Target, an AraC-type DNA-binding protein from bacteria: MDIEKELQKQLIEERDSSVFRLSYEREIDFYDMISRGDIESLTKLISDSSNSAASRKGVLSDNDLTNSKYHAIIMIALVSRFCIEAGMDVLVSYSLSDIYIRKIDKAKTVAEADAIAASAATDYCFRMHESIKKSVVSRHVVLAIEYIRSHIHENLTVENLAEALSLNSSYLSKLFKQEMGTTVSRYIRDQKISIACNMLRHLDDSSLNIANYLGFSSQSHFIQVFKKETGMTPEEYRRKHYHKSWIGGKEDPKPPIR

Starting nanobody, numbered sequentially along its chain: QVQLVESGGGSVQPGGSLRLSCVVSGYTYGFYIMGWFRQVPGKGLEWVSGILLYSDSTYYADSVKGRFTISQDNAKNTVYLQMNSLKPEDTAMYYCAAFNFKVGSLSVYSYWGKGTQVTVSS

This is the structural model for those sequences.
Amino acid sequence: MDIEKELQKQLIEERDSSVFRLSYEREIDFYDMISRGDIESLTKLISDSSNSAASRKGVLSDNDLTNSKYHAIIMIALVSRFCIEAGMDVLVSYSLSDIYIRKIDKAKTVAEADAIAASAATDYCFRMHESIKKSVVSRHVVLAIEYIRSHIHENLTVENLAEALSLNSSYLSKLFKQEMGTTVSRYIRDQKISIACNMLRHLDDSSLNIANYLGFSSQSHFIQVFKKETGMTPEEYRRKHYHKSWIGGKEDPKPPIR
Amino acid sequence: QVQLVESGGGSVQPGGSLRLSCVVSGYTYGFYIMGWFRQVPGKGLEWVSGILLYSDSTYYADSVKGRFTISQDNAKNTVYLQMNSLKPEDTAMYYCAAFNFKVGSLSVYSYWGKGTQVTVSS
Repeated sequence: MDIEKELQKQLIEERDSSVFRLSYEREIDFYDMISRGDIESLTKLISDSSNSAASRKGVLSDNDLTNSKYHAIIMIALVSRFCIEAGMDVLVSYSLSDIYIRKIDKAKTVAEADAIAASAATDYCFRMHESIKKSVVSRHVVLAIEYIRSHIHENLTVENLAEALSLNSSYLSKLFKQEMGTTVSRYIRDQKISIACNMLRHLDDSSLNIANYLGFSSQSHFIQVFKKETGMTPEEYRRKHYHKSWIGGKEDPKPPIR
Repeated sequence: QVQLVESGGGSVQPGGSLRLSCVVSGYTYGFYIMGWFRQVPGKGLEWVSGILLYSDSTYYADSVKGRFTISQDNAKNTVYLQMNSLKPEDTAMYYCAAFNFKVGSLSVYSYWGKGTQVTVSS
């Protein structure tokens, strides 16, 4: 076993060959494109006419089918690892690679091994694309909820929320309903009424002050919305539910009548 | 010699349906995916849909998802694109394509039909 002698022999043979080795950069670009879920680049690669066979990977076996199987298995293993590094679930990625490698093992022709390898790369790319798209969608809803919380005192609309987040208002409405099961307007209203209920139970602010604090256009509008949502007026609610449950040790405040 | 021949194009009103067919003849071994692309004059080629021939897995561009369905009939060497709920923006020349891959060079080889026109207008 003289690996150094074999290496020097191999380097001499590569220098004298008329066939150029596939560049490291081109190989890495291929795996990276897949791990980013870059369907646009993948479809452009597919839609370009021919790629010249000016360079290729090394020869790993004297048997053509075995050589193709070795390259296919290596490609699938690397694609799998690149996708894990880009955020794919580890068990999913390993399971996919196991499945495709077992199919490569059973391949009967070079064309079949190549087709299975390409199918695996395509499958990984599309799965990464969907995973990244879903992550962005969820983040938009999280940002919307955070903005509503910090600006609940304002007259919030779907339009000004969308503007603040640099989103189209129709897009935000659809996305929010899909993820939260309720409209943006309904969610904002429910949050304001929840705060109003808490203020009526624990604080002595008038209905006018509560309406102003929550950004209602008038006290009358606040009373109307509150009654519709809770079944009673704010004053009825306070009379019925006023009580001394405080976080932070404050003593029993007397309920105001307003 | 490999040949791809599209058919089923035509004119429809918005909301209508069309079914495109792509018949493949010649040497078909080694293809791993077939699909549909479209082009509006003066614009780039846009991918529409693809089907992995080995597994029947299907893929769609976001702009057509839920409206278009790709399928294959191996006995007839034919790939179909069922297009429902057509919109004016779906107006384009539609091309069928088939692809081989060479793992040893990471190379894709493509084969294209001549296209079939789809026009959606009121």

Every structure and every effect on binding described here was predicted by computation, not measured.

## Variant 1: Positions 32, 99 and 103

Y32→F in CDR1, combined with F99→V and V103→G in CDR3, was computed to be strongly unfavorable relative to the starting design, which served as the first template. In that template, the binder's Y32 rested on target A115 and A118, and its F99 on target I46. V103 sat among target H71, A72, M75 and D114, with a backbone hydrogen bond to D114.

The variant had no reliable bound structure, so its contacts could not be read. Glycine removes a side chain entirely and makes a loop more flexible, which may have mattered, but the three swaps could not be judged separately. The template was kept.

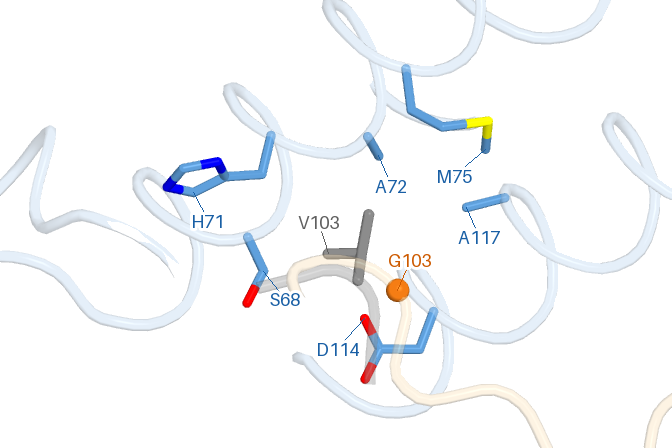
V103→G near target H71, A72, M75 and D114, with the old side chain in gray, the new residue in orange and target residues in blue. Dashes in these pictures mark polar contacts in a single prediction; some don't hold up in repeat predictions, and the text doesn't count them.

## Variant 2: Position 107

The CDR3 swap S107→H was computed to be unfavorable. The serine had only grazed target R26 and N51. The larger histidine lay against target S50, and elsewhere the binder's Y59 reached target T122. These added contacts did not explain the setback, and the serine stayed.

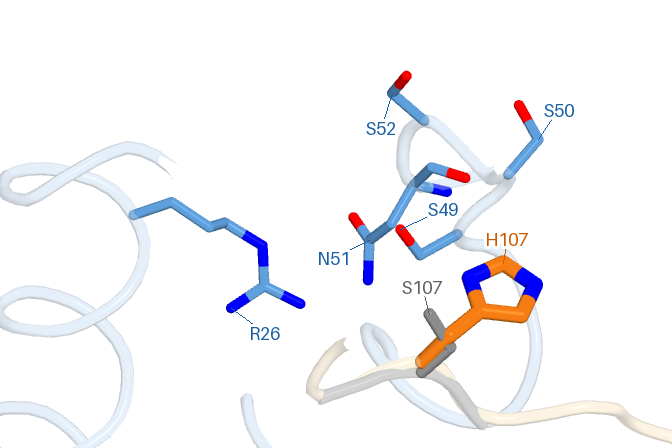
S107→H beside target R26, S50 and N51.

## Variant 3: Positions 32, 103 and 108

Together, Y32→F, V103→G and V108→P were computed to be strongly unfavorable. No dependable placement on the target emerged. The binder's V108, in CDR3, had made nonpolar contact with target L45 and I46. Proline restricts the backbone and lacks an amide hydrogen, so it may have altered the loop. However, Y32→F and V103→G had also been in variant 1, and the proline could not be singled out. None of the swaps was retained.

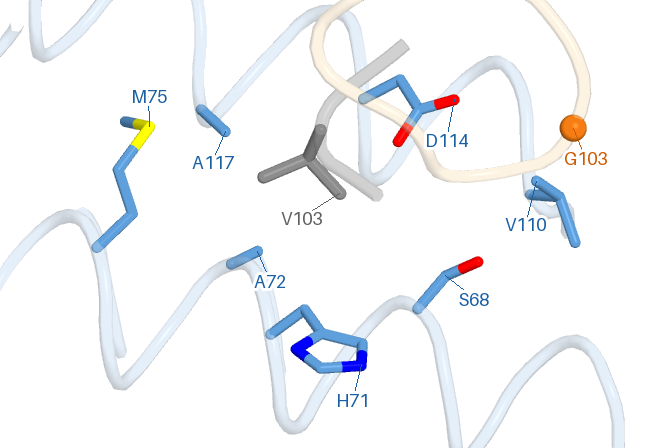
V103→G near target H71, A72, M75 and D114, with the variant laid onto the template's pose.

## Variant 4: Positions 102 to 104

For the adjacent CDR3 swaps K102→R, V103→G and G104→R, the computed effect was strongly unfavorable. In the template, the binder's K102 scarcely reached target D114, while G104 formed a backbone-to-backbone hydrogen bond with target K57. Arginine at 104 would bring a long, positive side chain near target R56 and K57, where repulsion was plausible, although the modelled complex was too uncertain to show it.

V103→G was common to variants 1, 3 and 4. That made it a suspect, but it was never tested alone. The template did not change.

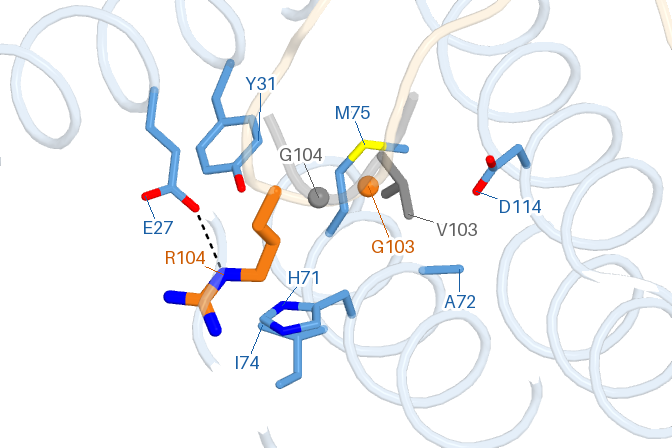
V103→G and G104→R near target E27, Y31, H71, M75 and D114.

## Variant 5: Positions 54, 59 and 108

A variant carrying Y54→F and Y59→N in CDR2, plus V108→L in CDR3, was computed to be strongly unfavorable. The binder's Y54 had leaned on target I116, Y59 on target F126, and V108 on target L45 and I46. Asparagine cannot supply the broad aromatic face of tyrosine, and leucine has a different reach from valine, so either might have upset the fit. Without a trustworthy bound structure the cause remained open, and the variant was set aside.

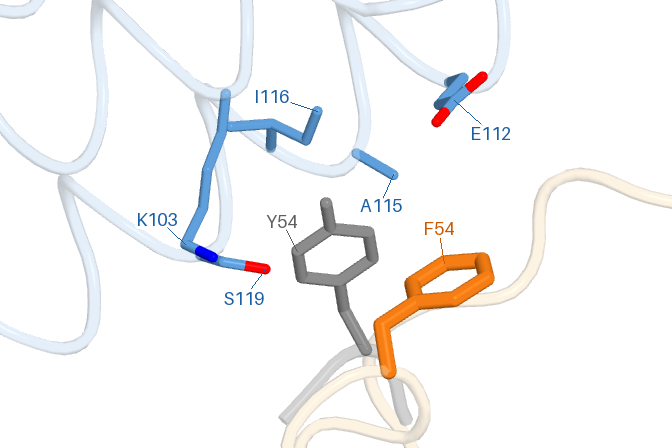
Y54→F near target E112, A115 and I116, with the variant superimposed on the template's pose.

## Variant 6: Position 104

On its own, G104→D in CDR3 was computed to be favorable. The aspartate preserved the backbone hydrogen bond to target K57. Elsewhere, the binder's Y59 gained contact with target T122, and its V103 with target A117.

Aspartate is less flexible than glycine and may have steadied the loop. Its negative charge may also have suited the neighborhood of target R56 and K57, although no salt bridge appeared. This variant became the template.

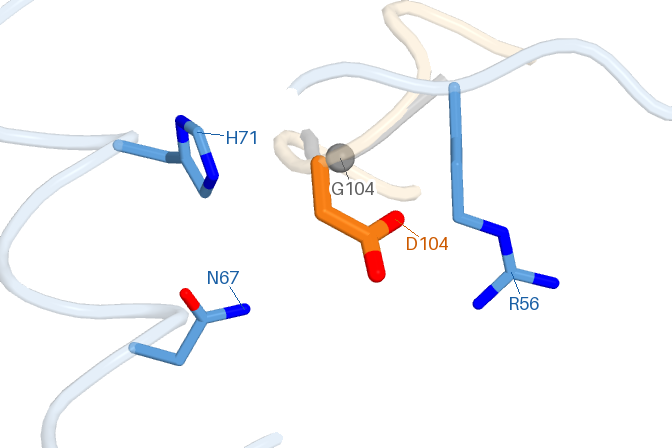
G104→D beside target R56, N67 and H71.

## Variant 7: Position 29

The computed effect of Y29→P in CDR1 was favorable. Neither residue made lasting contact with the target, so the interface offered no direct explanation. Proline may have helped by limiting the shapes that CDR1 could adopt. P29 joined D104 in the template.

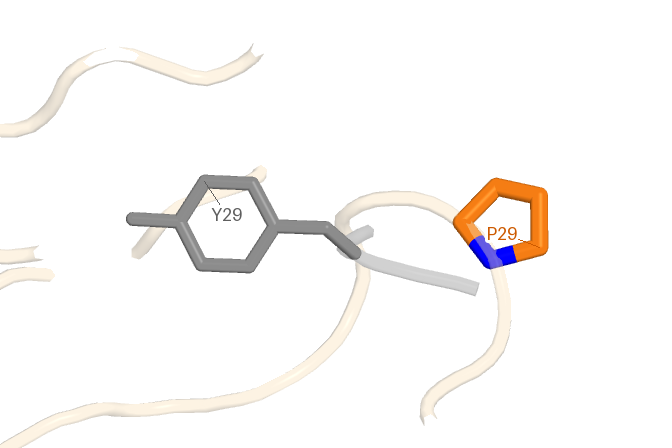
Y29→P, with the old binder laid onto the new pose and no target residue near enough to draw.

## Variant 8: Position 52

L52→Q in CDR2 was computed to be about neutral. Leucine had rested against target S119 and T122. Glutamine still touched S119 and added a hydrogen bond to its backbone, but gave up T122, while the binder's Y109 picked up target N51. The polar gain may simply have balanced the lost packing. The template kept its leucine.

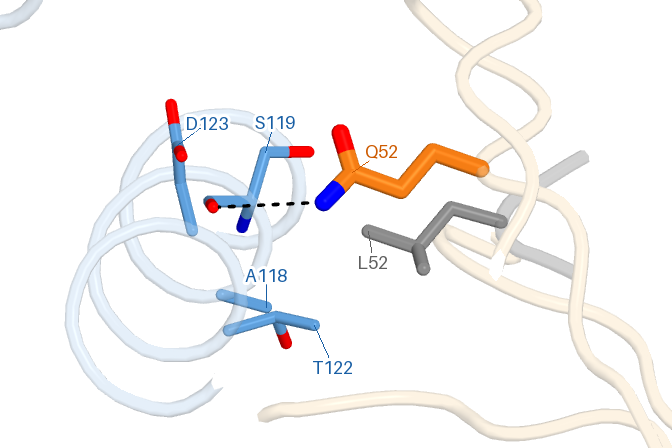
L52→Q next to target A118, S119, T122 and D123.

## Variant 9: Positions 52, 59 and 104

Combining L52→Y and Y59→W in CDR2 with D104→N in CDR3 was computed to be strongly unfavorable. The binder's Y52 still met target S119 and T122 and added a hydrogen bond to T122. W59 kept target F126 but lost T122. N104 retained the backbone bond to target K57 and formed a hydrogen bond with target H71, which D104 had rested against.

In the framework, the salt bridges from binder D62 to target K133 and from binder K65 to target E130 disappeared, as did the like-charge approach of D62 to E130. The bulkier CDR2 rings may have shifted this edge of the interface, or the missing charge at 104 may have mattered. The variant could not distinguish these possibilities and was dropped.

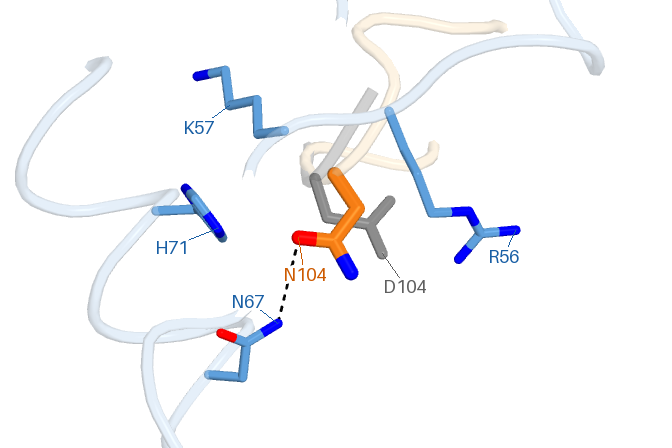
D104→N among target R56, K57, N67 and H71.

## Variant 10: Positions 54, 99 and 103

Y54→N in CDR2, made with F99→V and V103→A in CDR3, was computed to be favorable. All three side chains became smaller. The binder's Y54, which in this template lay on target E112 and A115, gave way to an asparagine that only brushed A115. V99 still reached target I46. A103 let go of target M75 and A117 but kept H71, A72 and the backbone bond to D114.

Other binder residues made new contacts: framework F37 with target I46, V108 with target L45, and S110 through a hydrogen bond to the I46 backbone. Reduced bulk may have let the nanobody settle closer to that helix, though no single swap could take the credit. The result also showed that F99→V, part of variant 1, was acceptable in this setting. All three swaps entered the template.

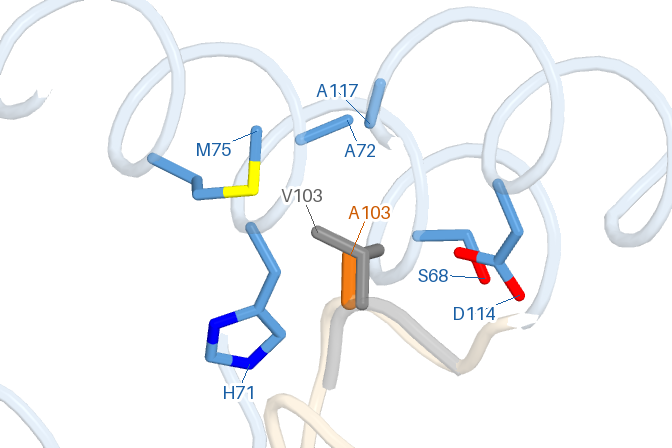
V103→A near target H71, A72, M75, D114 and A117.

## Variant 11: Position 109

Removing a CDR3 hydroxyl with Y109→F was computed to make essentially no difference. Tyrosine had touched target N51, and phenylalanine spread across S50, N51 and S52. The hydroxyl appeared dispensable, and wider contact with this polar loop brought no evident reward. Y109 remained.

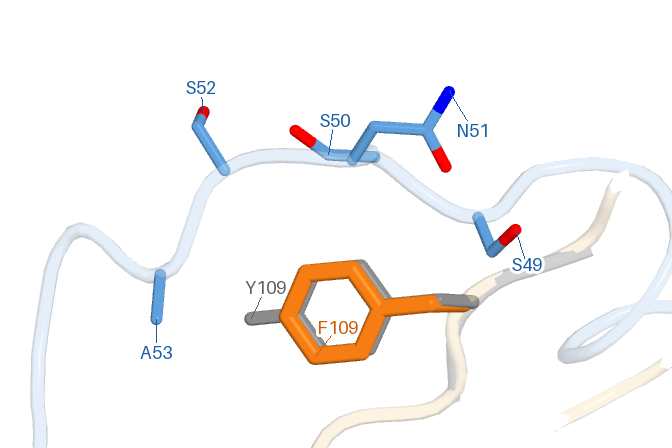
Y109→F alongside target S50, N51 and S52.

## Variant 12: Position 110

S110→H in CDR3 was computed to be strongly unfavorable. Serine had formed hydrogen bonds with the backbone of target I46 and, through both its own backbone and its side chain, with target S49. Histidine bonded to the target backbone from I46 through S49 and pressed on S47, D48 and S49. The binder's F101 gained target A117, but its F37 lost I46.

The ring may have wedged the framework away from the target helix, at a cost that its own contacts did not repay. The template retained serine.

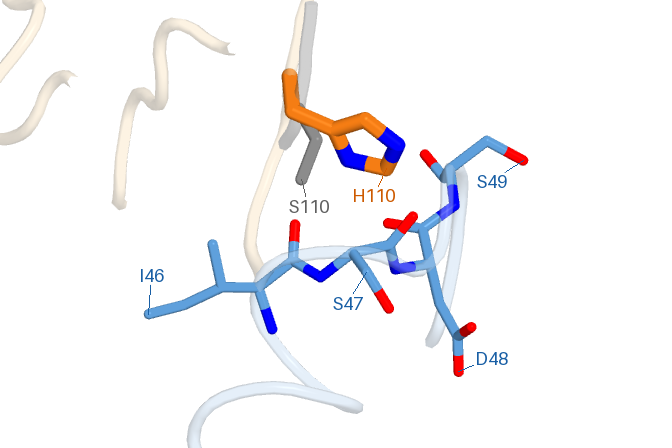
S110→H against target I46, S47, D48 and S49.

## Variant 13: Position 102

Tested alone, the CDR3 swap K102→R was computed to be roughly neutral. Both positive side chains made only glancing contact with target D114, and neither formed a salt bridge. This suggested that the other swaps were the likelier source of trouble in variant 4. Lysine was kept.

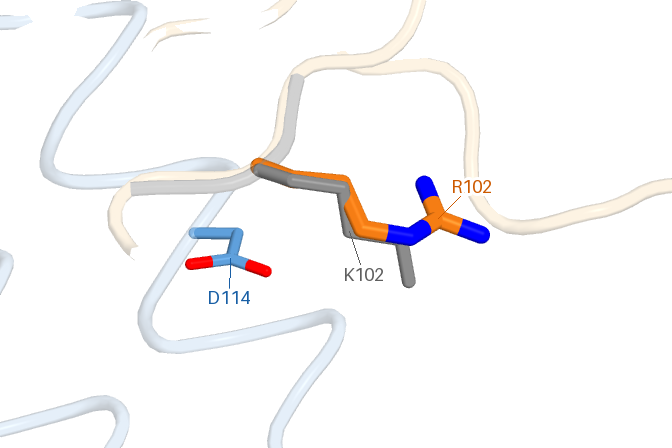
K102→R near target D114.

## Variant 14: Position 106

Exchanging isomers with L106→I in CDR3 was computed to be unfavorable. Leucine had nestled among target L22, E27, F30, Y31, K57 and M75. Isoleucine kept most of these neighbors but lost Y31 and M75. Because it branches closer to the backbone, it probably filled the far end of this pocket less well. The template was left unchanged.

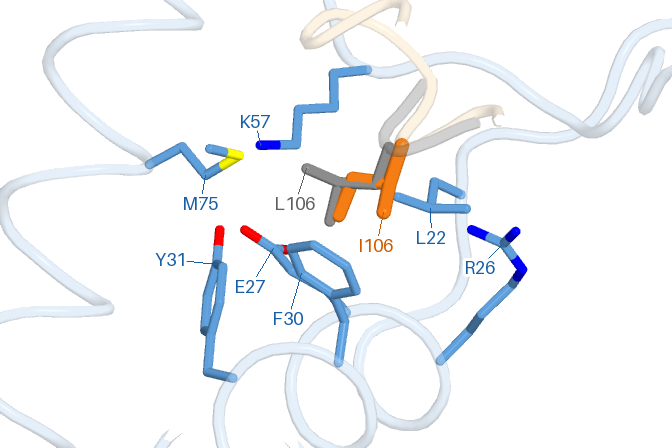
L106→I among target L22, E27, F30, Y31, K57 and M75.

## What the predictions favor

The best design overall was variant 10, which carried Y29→P, Y54→N, F99→V, V103→A and G104→D. It was computed to be far more favorable than the start, and its interface was predicted with confidence.

Final nanobody: QVQLVESGGGSVQPGGSLRLSCVVSGYTPGFYIMGWFRQVPGKGLEWVSGILLNSDSTYYADSVKGRFTISQDNAKNTVYLQMNSLKPEDTAMYYCAAVNFKADSLSVYSYWGKGTQVTVSS

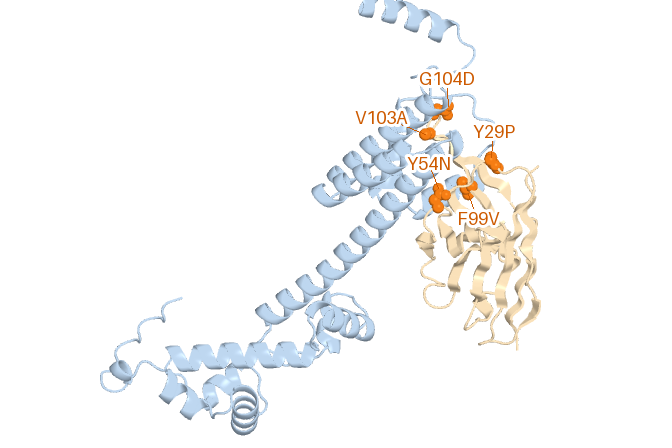
The whole final complex, with the target in pale blue, the binder in pale orange and the side chains that differ from the start as orange spheres.

The predictions favored a largely nonpolar CDR3 core, with leucine at binder position 106 in the pocket around target F30, Y31 and M75. F101 lay on target F30, M75 and A118, while V99 and V108 met target I46. Alanine at 103 and aspartate at 104 preserved backbone bonds to target D114 and K57, and a small serine suited position 110.

Around this core, binder aromatics covered the target helices: Y32 on A115 and A118, F37 and W112 on I46, and W47 and Y59 on F126. Binder D62 and K65 paired with target K133 and E130. These were features of the model, most never tested singly. Proline was favored at binder position 29, while positions 52, 102 and 109 each tolerated an alternative.

The predictions argued against histidine at 107 or 110 and isoleucine at 106. Less certainly, because these swaps came only in combinations, they argued against glycine at 103 and against enlarging 52 and 59 together. Overall, they favored side chains that fitted their sites over those that merely added contacts.